The surface this nanobody covers lies mostly near the N-terminus of its target, a CGNR zinc finger domain-containing protein from Actinomycetota. Helices rich in alanine and other nonpolar residues sit beside a loop carrying polar and acidic side chains.

The target sequence is: MLVQAFVNTLDVEDDADSLQRSSDLSAWLAAAGLGAADAALDAADLTAAVALRETLRAALRRHHDPADDVLTLNGPPLRLGFDGDGRPFVLGDGEGKGAGAGLARLLDIVVTAAAEGTWERLKVCPEQRCQWAFYDASRNRSGTWCSMAVCGSRVKMRAYRARQASTSA

The starting nanobody is: EVQLVESGGGLVQAGGSLRLSCAASGSISRIIVMGWYRQAPGKQRVVVASILGGSYIYYSNSVKGRFTISRDNAKNTVYLQMNSLKPEDTAVYYCWLWEGLSEQYWGQGTQVTVSS

The two are predicted to dock like this:
Amino acid sequence: MLVQAFVNTLDVEDDADSLQRSSDLSAWLAAAGLGAADAALDAADLTAAVALRETLRAALRRHHDPADDVLTLNGPPLRLGFDGDGRPFVLGDGEGKGAGAGLARLLDIVVTAAAEGTWERLKVCPEQRCQWAFYDASRNRSGTWCSMAVCGSRVKMRAYRARQASTSA
Amino acid sequence: EVQLVESGGGLVQAGGSLRLSCAASGSISRIIVMGWYRQAPGKQRVVVASILGGSYIYYSNSVKGRFTISRDNAKNTVYLQMNSLKPEDTAVYYCWLWEGLSEQYWGQGTQVTVSS
Repeated sequence: MLVQAFVNTLDVEDDADSLQRSSDLSAWLAAAGLGAADAALDAADLTAAVALRETLRAALRRHHDPADDVLTLNGPPLRLGFDGDGRPFVLGDGEGKGAGAGLARLLDIVVTAAAEGTWERLKVCPEQRCQWAFYDASRNRSGTWCSMAVCGSRVKMRAYRARQASTSA
Repeated sequence: EVQLVESGGGLVQAGGSLRLSCAASGSISRIIVMGWYRQAPGKQRVVVASILGGSYIYYSNSVKGRFTISRDNAKNTVYLQMNSLKPEDTAVYYCWLWEGLSEQYWGQGTQVTVSS
């Protein structure tokens, strides 16, 4: 859920990115409980957050379109912590400055979801112009489109037109 | 253009309850965040509770367990139920909406005063 909201800060179809300035990132992290609203974030923080977001989008896309290569995120070091019950969790490097701690919490959510078997339910729409993140709550984990009425129809119509063009040629 | 109209503030005794409402009107496409901030006298505006991506809910530690944020999608309205109010909750409460590339929108603010 939170990872879905994070990925959807970019609307690919409208080319609308809510994370244009470091102050936008501060506001988003504060709304998510992952940082202070007045945190003085810089351009490197914004770059790291956008890189994480698009890496996650690409990883979710692999639920439909597998690839041979490993998808990696180049970023600050991460560490392992243990909470009061001894549960392991992901920590950012250092003193809680910048966006690192908040981004590490997002990664911890990803790792936890993978361990619990729910990561497979978070998907991005396979329509290239859309790529909106959605949660597939279906019994068989078979949901394909963020909206069949819009994105599913676009893909089906494109395939129909491609067959018609091949036939006419 | 989005307009936010807040209601439900007022004066209440400690331990009491209030329910804030914020109705959003205008052209609303995709919502990044809806929520509530508050500003106590002489302090900065801070987040109280928020809904991100339509379903993820965050509460600040100072209100968790006492306040409940909820949303009526049909009415484009967000609510804040405030129970077990304390004098420290005295502030101007602002509704907040963040929509796509559009500017962040703020309500006019509604005063909540909790007497001891």

All structures and outcomes here are model predictions, with no experiment behind them. Residues are numbered sequentially along each chain, not by an antibody scheme.

At the start, the binder's CDR1 reaches target Thr9, Asp11 and Trp132. CDR2 covers target Met1, Leu2 and the end of a helix around Ala31, while CDR3 spans that helix and the loop around target Ser18. Each round mutates the parent sequence, meaning the best design so far, and is compared with it.

Round 1 makes Ser50Thr in CDR2, which comes out behind in the prediction. Threonine keeps serine's hydrogen bond to the backbone of target Ala31 and adds packing against that residue. CDR3's contacts shift, however: binder Gly100 and Leu101 lose theirs with the target loop, while Ser102 gains others. The extra methyl group may slightly change how the binder sits.

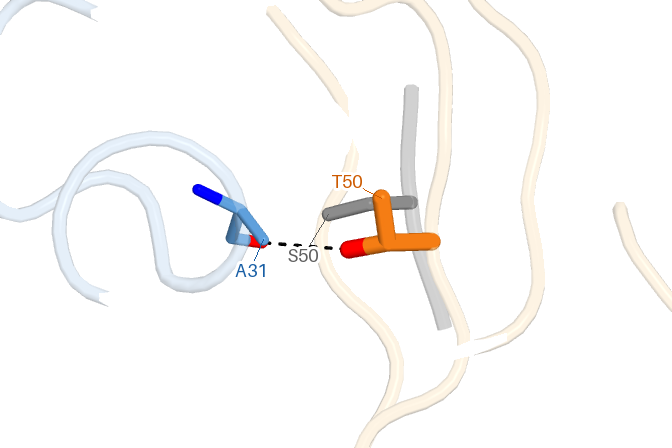
Ser50Thr beside target Ala31, with the old side chain in gray, the new one in orange and target residues in blue. Only one of the repeated predictions is pictured each time, with dashes for its possible hydrogen bonds; some don't hold up in repeat predictions, and the text doesn't count them.

Round 2 pairs Ile32Val in CDR1 with Ser55Gly in CDR2, and the prediction is about level. The shorter valine rests on target Ser18 where isoleucine rested on Thr9, and glycine gives up a faint touch on target Met1. Binder Leu52 also trades target Ala31 for Ala5. The parent sequence stays.

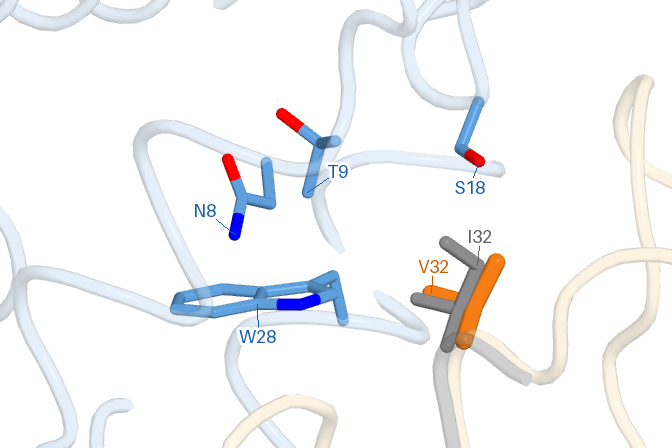
Ile32Val among target Asn8, Thr9, Ser18 and Trp28.

With Glu99Gly in CDR3, round 3 comes out ahead and supplies a new parent sequence. Neither residue holds a steady contact with the target. Binder Ser102 gains a hydrogen bond to the backbone of target Asp17, but other contacts disappear, so the contacts offer no clear explanation. Glycine may let the loop bend more easily, or shedding a negative charge may help near an acidic surface.

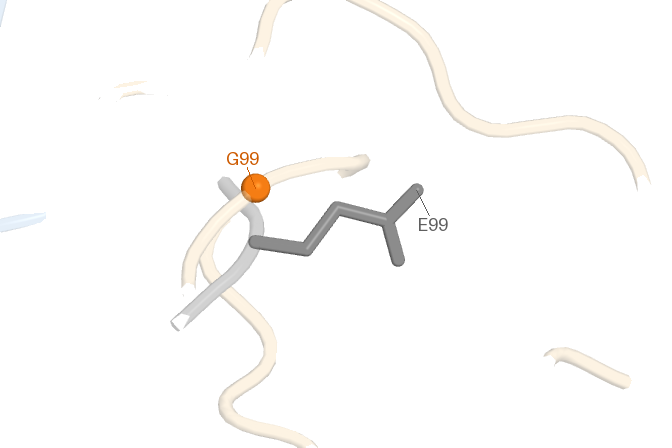
Glu99Gly, with no target residue close enough to be drawn.

Round 4 tries Ser50Ala, and the design falls far behind. The model can no longer place the binder with confidence. Alanine lacks only the hydroxyl that bonded to the backbone of target Ala31, so this single mutation suggests that the bond helps anchor the complex.

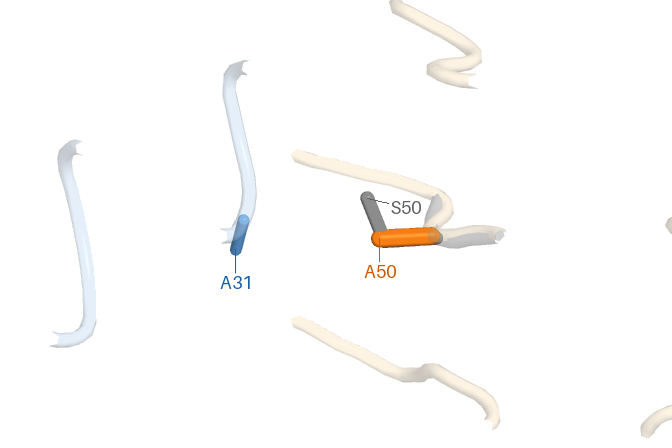
Ser50Ala near target Ala31, with the variant laid onto the parent's pose.

In round 5, Gly53Phe/Tyr56Phe/Tyr58Asp comes out far behind, with no reliable docking. In the parent, binder Gly53 grazes target Ala5, Tyr56 lies against Leu2, and Tyr58 covers Ala32 and Gly33. A bulky ring at 53 could crowd the interface, and a charge at 58 seems ill suited to a nonpolar patch, but these CDR2 mutations cannot be judged separately.

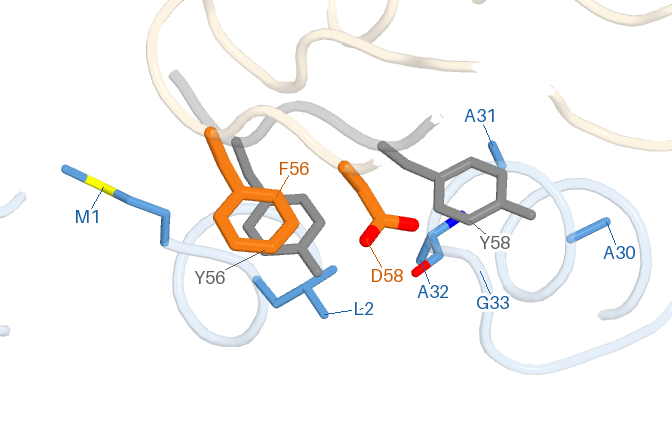
Tyr58Asp and Tyr56Phe near target Met1, Leu2 and Ala30 to Gly33.

Arg30Phe/Tyr56Asn/Tyr58Ile, in round 6, also trails by a wide margin. The mutations replace the CDR1 arginine that leans on target Trp132 along with both CDR2 tyrosines, and the binder's position becomes uncertain. Any of them could be responsible.

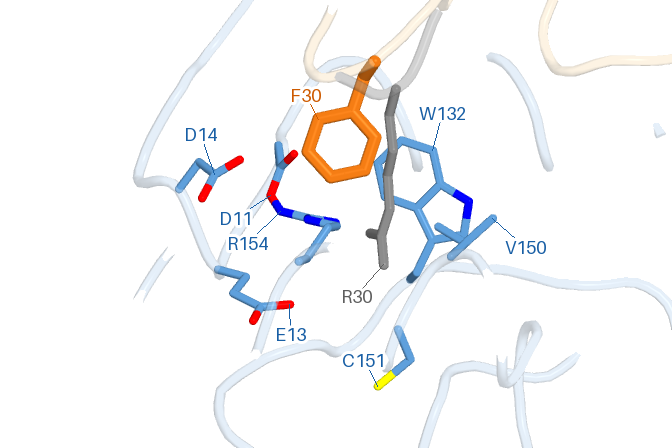
Arg30Phe near target Asp11, Glu13 and Trp132, with the variant laid onto the parent's pose.

Round 7 tests Tyr56Asn/Tyr58Gly, and the prediction puts it far behind. Again no dependable complex emerges, this time with only the tyrosines changed. A small amide and a glycine probably cannot replace the broad surfaces that covered target Leu2, Ala32 and Gly33.

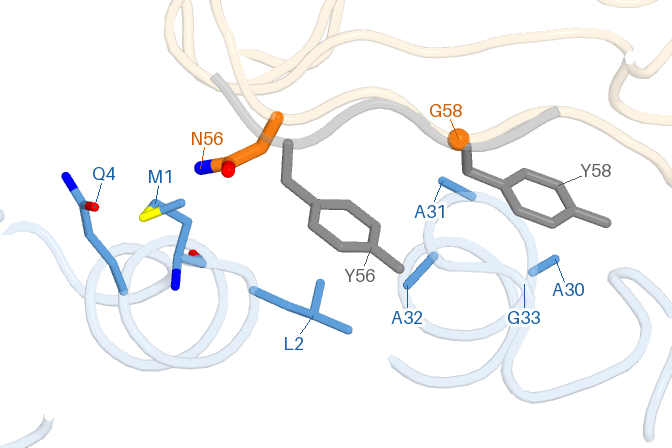
Tyr56Asn and Tyr58Gly near target Leu2, Ala32 and Gly33, with the variant laid onto the parent's pose.

For round 8 the mutations are Ser50Val/Tyr58Phe, which land far behind and leave the binder without a settled position. Each removes a hydroxyl. Phenylalanine still offers a ring for target Ala32 and Gly33, whereas valine's side chain cannot hydrogen-bond to target Ala31. Given round 4, position 50 is the likelier cause, though it is not isolated here.

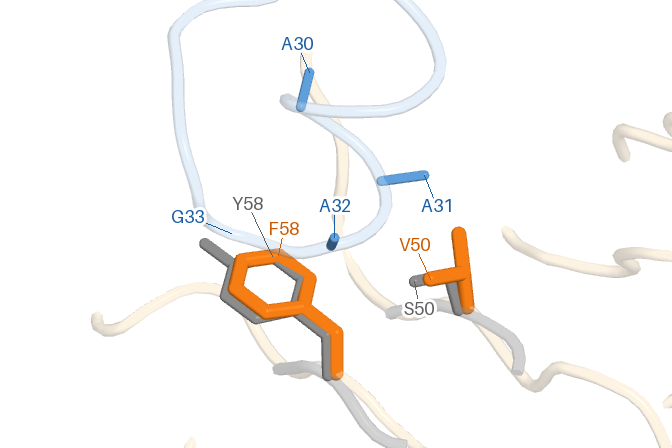
Tyr58Phe and Ser50Val beside target Ala30 to Gly33, with the variant laid onto the parent's pose.

Round 9 brings Gly54Asp/Leu101Thr, which comes out ahead and becomes the parent sequence. In CDR2, aspartate forms a hydrogen bond to target Gln4 where glycine had no lasting contact. In CDR3, threonine only brushes target Ala16, as leucine did. Binder Arg30 also gains a salt bridge to target Glu13. The new polar contacts may explain the gain, but neither mutation can take the credit alone.

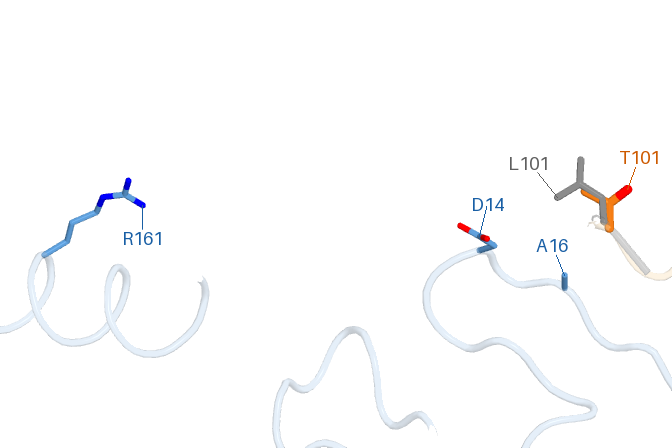
Leu101Thr near target Asp14, Ala16 and Arg161.

Ile32Val/Thr101Val leaves round 10 roughly even with the parent sequence, which is kept. Binder Val32 settles on target Ser18, and Val101 against target Ala16 and Gln20, both replacing glancing contacts. Meanwhile binder Arg30 loses its bridge to target Glu13. More packing does not automatically improve a prediction.

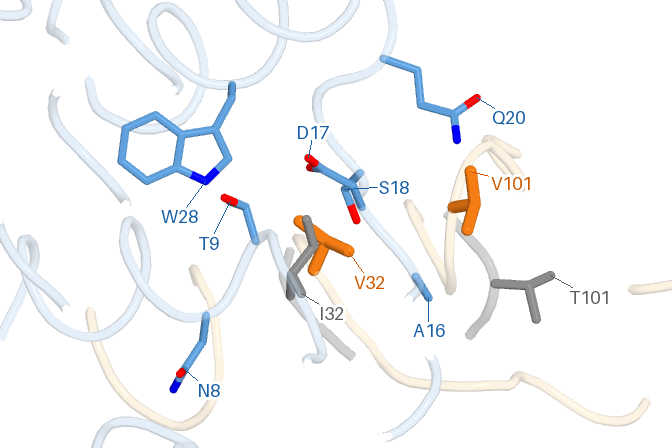
Ile32Val and Thr101Val with target Thr9, Ala16, Ser18, Gln20 and Trp28.

Round 11 introduces Asp54Asn/Tyr56Gln and comes out far behind, with no trustworthy placement. Asparagine could in principle still bond to target Gln4, while glutamine removes the ring that lay on target Leu2. Suspicion falls on position 56, although Tyr56 has not been mutated alone.

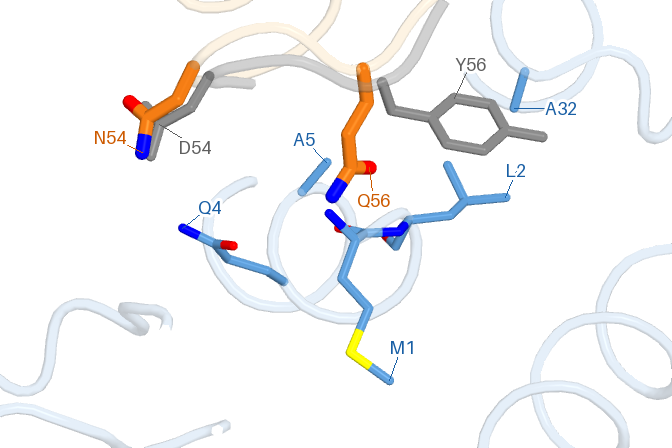
Tyr56Gln and Asp54Asn near target Met1, Leu2 and Gln4, with the variant laid onto the parent's pose.

In round 12, Ile32Leu/Tyr58Leu drops far behind. Yet binder Leu32 rests against target Thr9, and Leu58 covers target Ala32 and Gly33 just as tyrosine did. These contacts do not account for so large a loss.

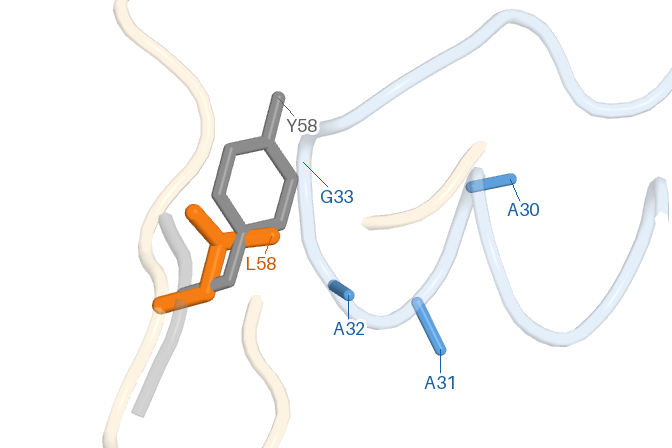
Tyr58Leu beside target Ala30 to Gly33.

Round 13 combines Arg30Lys/Leu52Pro/Thr101Val, and the result is far behind, with the docking unresolved. Lysine keeps the positive charge that faced target Asp11 and Glu13, and Val101 was tolerated in round 10. Proline is the most plausible culprit, since it constrains the CDR2 backbone and removes the leucine nestled against target Trp28, Ala31 and Ala32.

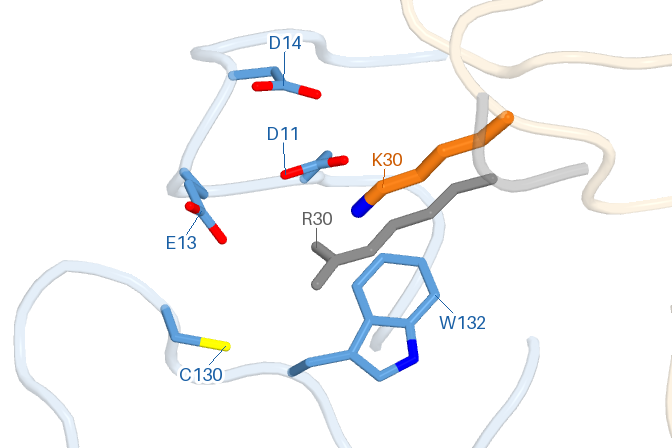
Arg30Lys near target Asp11, Glu13 and Trp132, with the variant laid onto the parent's pose.

Met34Ile/Trp98Leu/Gly100Met, in round 14, comes out ahead and is carried forward. Position 34 in CDR1 has no steady target contact before or after. In CDR3, Leu98 keeps tryptophan's packing on target Ser18 and Trp28 but gives up Asp24 and Ala27. Where Gly100 only skimmed target Ala16, methionine lies against Asp11, Ala16 and Trp132, and its backbone hydrogen-bonds to that of Ser18.

Elsewhere, binder Ile32, Val47 and Ser102 gain packing, while Arg30 loses its bridge to target Glu13. A long, flexible side chain filling the space beside target Trp132 is an appealing explanation, but the gain belongs to the mutations as a group.

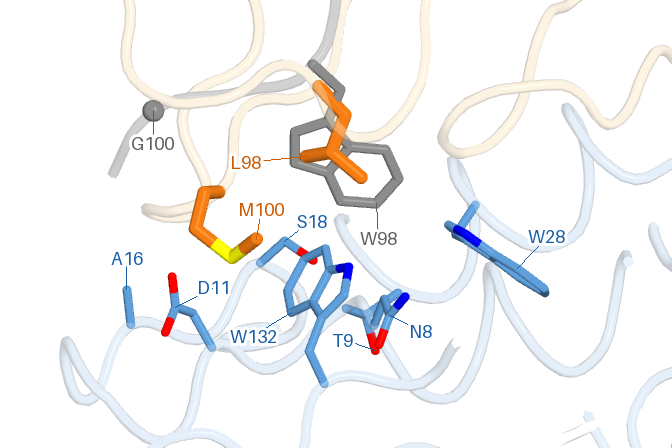
Gly100Met and Trp98Leu among target Asp11, Ala16, Ser18, Trp28 and Trp132, with the old binder laid onto the new pose.

Round 15 makes Ser50Gln/Leu98Met, which finishes behind. Glutamine still touches target Ala31 but loses the bond to its backbone, and Met98 adds target Asp24 to leucine's contacts. Binder Val47 slips off target Ala31, and Ser102 loses its side-chain hydrogen bonds to target Arg21 and Asp24. The added packing apparently cannot make up for those losses.

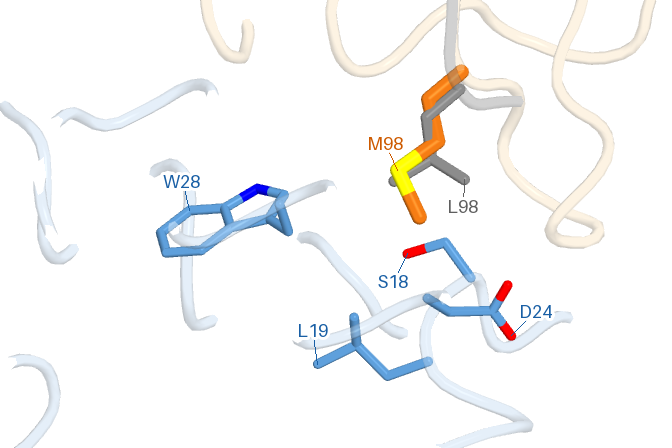
Leu98Met with target Ser18, Leu19, Asp24 and Trp28.

With Arg30Lys/Gly53His/Ser102Ile, round 16 ends up far behind. Binder Lys30 stays on target Trp132 and forms a salt bridge to Asp11, while His53 presses against target Ala5, Asn8 and Thr9 and makes backbone hydrogen bonds there. But Ile102 lacks serine's bonds to target Arg21 and Asp24, and binder Val47 and Ser50 lose their packing on the helix end. The new contacts may come at the cost of a better-seated interface.

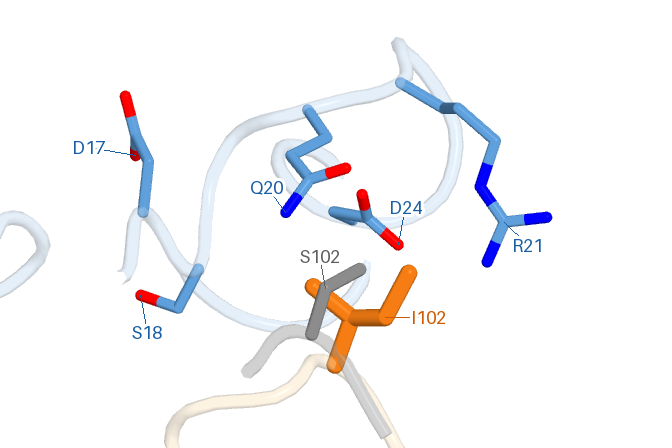
Ser102Ile near target Ser18, Gln20, Arg21 and Asp24.

Round 17 tests Tyr58Met alone, and it comes out about level, so the parent sequence is unchanged. Methionine covers target Ala31, Ala32 and Gly33 as tyrosine does. In this background, position 58 seems to need neither a ring nor a hydroxyl, which also supports suspecting Ser50Val in round 8.

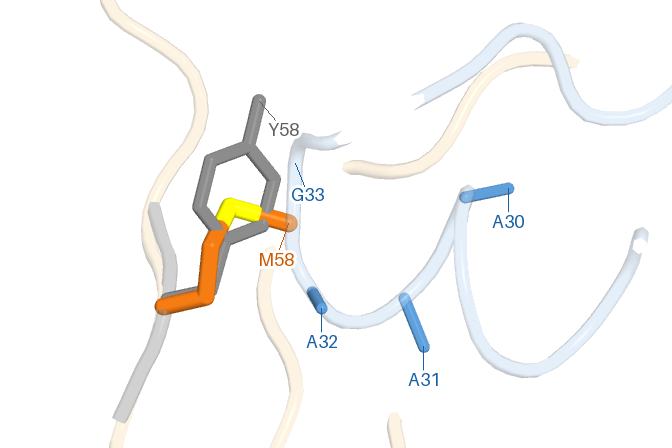
Tyr58Met beside target Ala30 to Gly33.

In round 18, Arg30Gly/Ser102Asp comes out behind. Glycine abandons the contact with target Trp132. Binder Asp102 forms a salt bridge to target Arg21, but also brings its negative charge close to target Asp24. Serine could bond to both without repulsion. Either that charge conflict or the lost arginine could explain the setback.

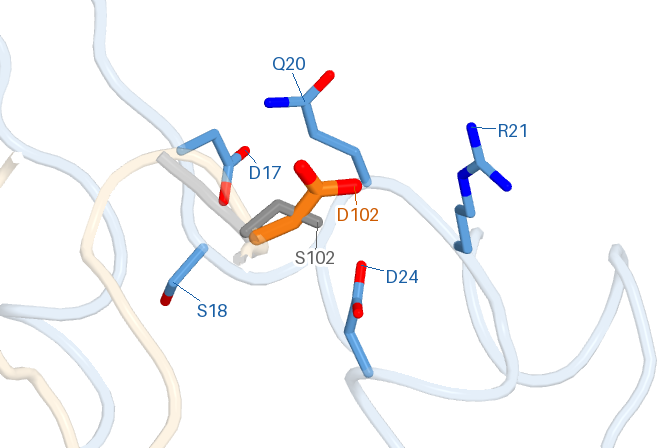
Ser102Asp near target Ser18, Gln20, Arg21 and Asp24.

The best design is the one from round 14, carrying Met34Ile/Gly54Asp/Trp98Leu/Glu99Gly/Gly100Met/Leu101Thr. It comes out far ahead of the start in the prediction, with a confidently modelled interface.

Its sequence is: EVQLVESGGGLVQAGGSLRLSCAASGSISRIIVIGWYRQAPGKQRVVVASILGDSYIYYSNSVKGRFTISRDNAKNTVYLQMNSLKPEDTAVYYCWLLGMTSEQYWGQGTQVTVSS

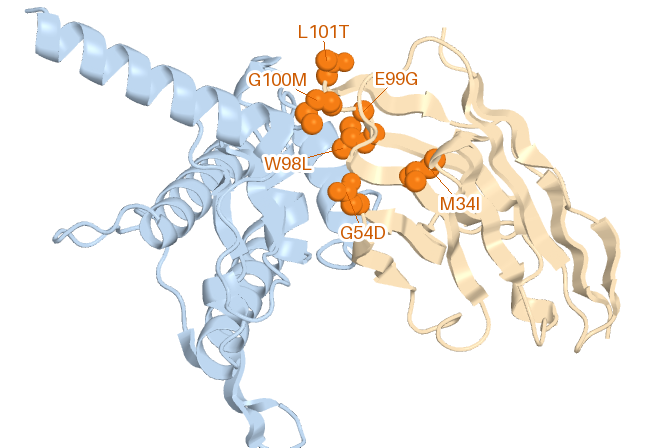
The whole final complex, with the target in pale blue, the binder in pale orange and the side chains that differ from the start as orange spheres.

Against this target, the predictions favor a small hydrogen-bond donor at binder position 50, aimed at the backbone of target Ala31. Serine does best among the residues tried. Around it they favor nonpolar cover for the helix end, supplied by binder Val47, Leu52, Trp96 and either tyrosine or methionine at 58. Tyr56, lying on target Met1 and Leu2, looks worth keeping, since every design that replaced it fell far behind, though always with other mutations present.

In CDR3, the favored combination is leucine at 98 against target Trp28, glycine at 99, and methionine at 100 reaching target Trp132, which binder Arg30 also touches. A small, neutral, polar residue at 102 suits the opposite charges of target Arg21 and Asp24. The predictions argue against removing the hydroxyl at 50 or stripping both CDR2 tyrosines. More tentatively, because these came in combinations, they disfavor proline at 52, bulk at 53, and a hydrophobic or acidic side chain at 102.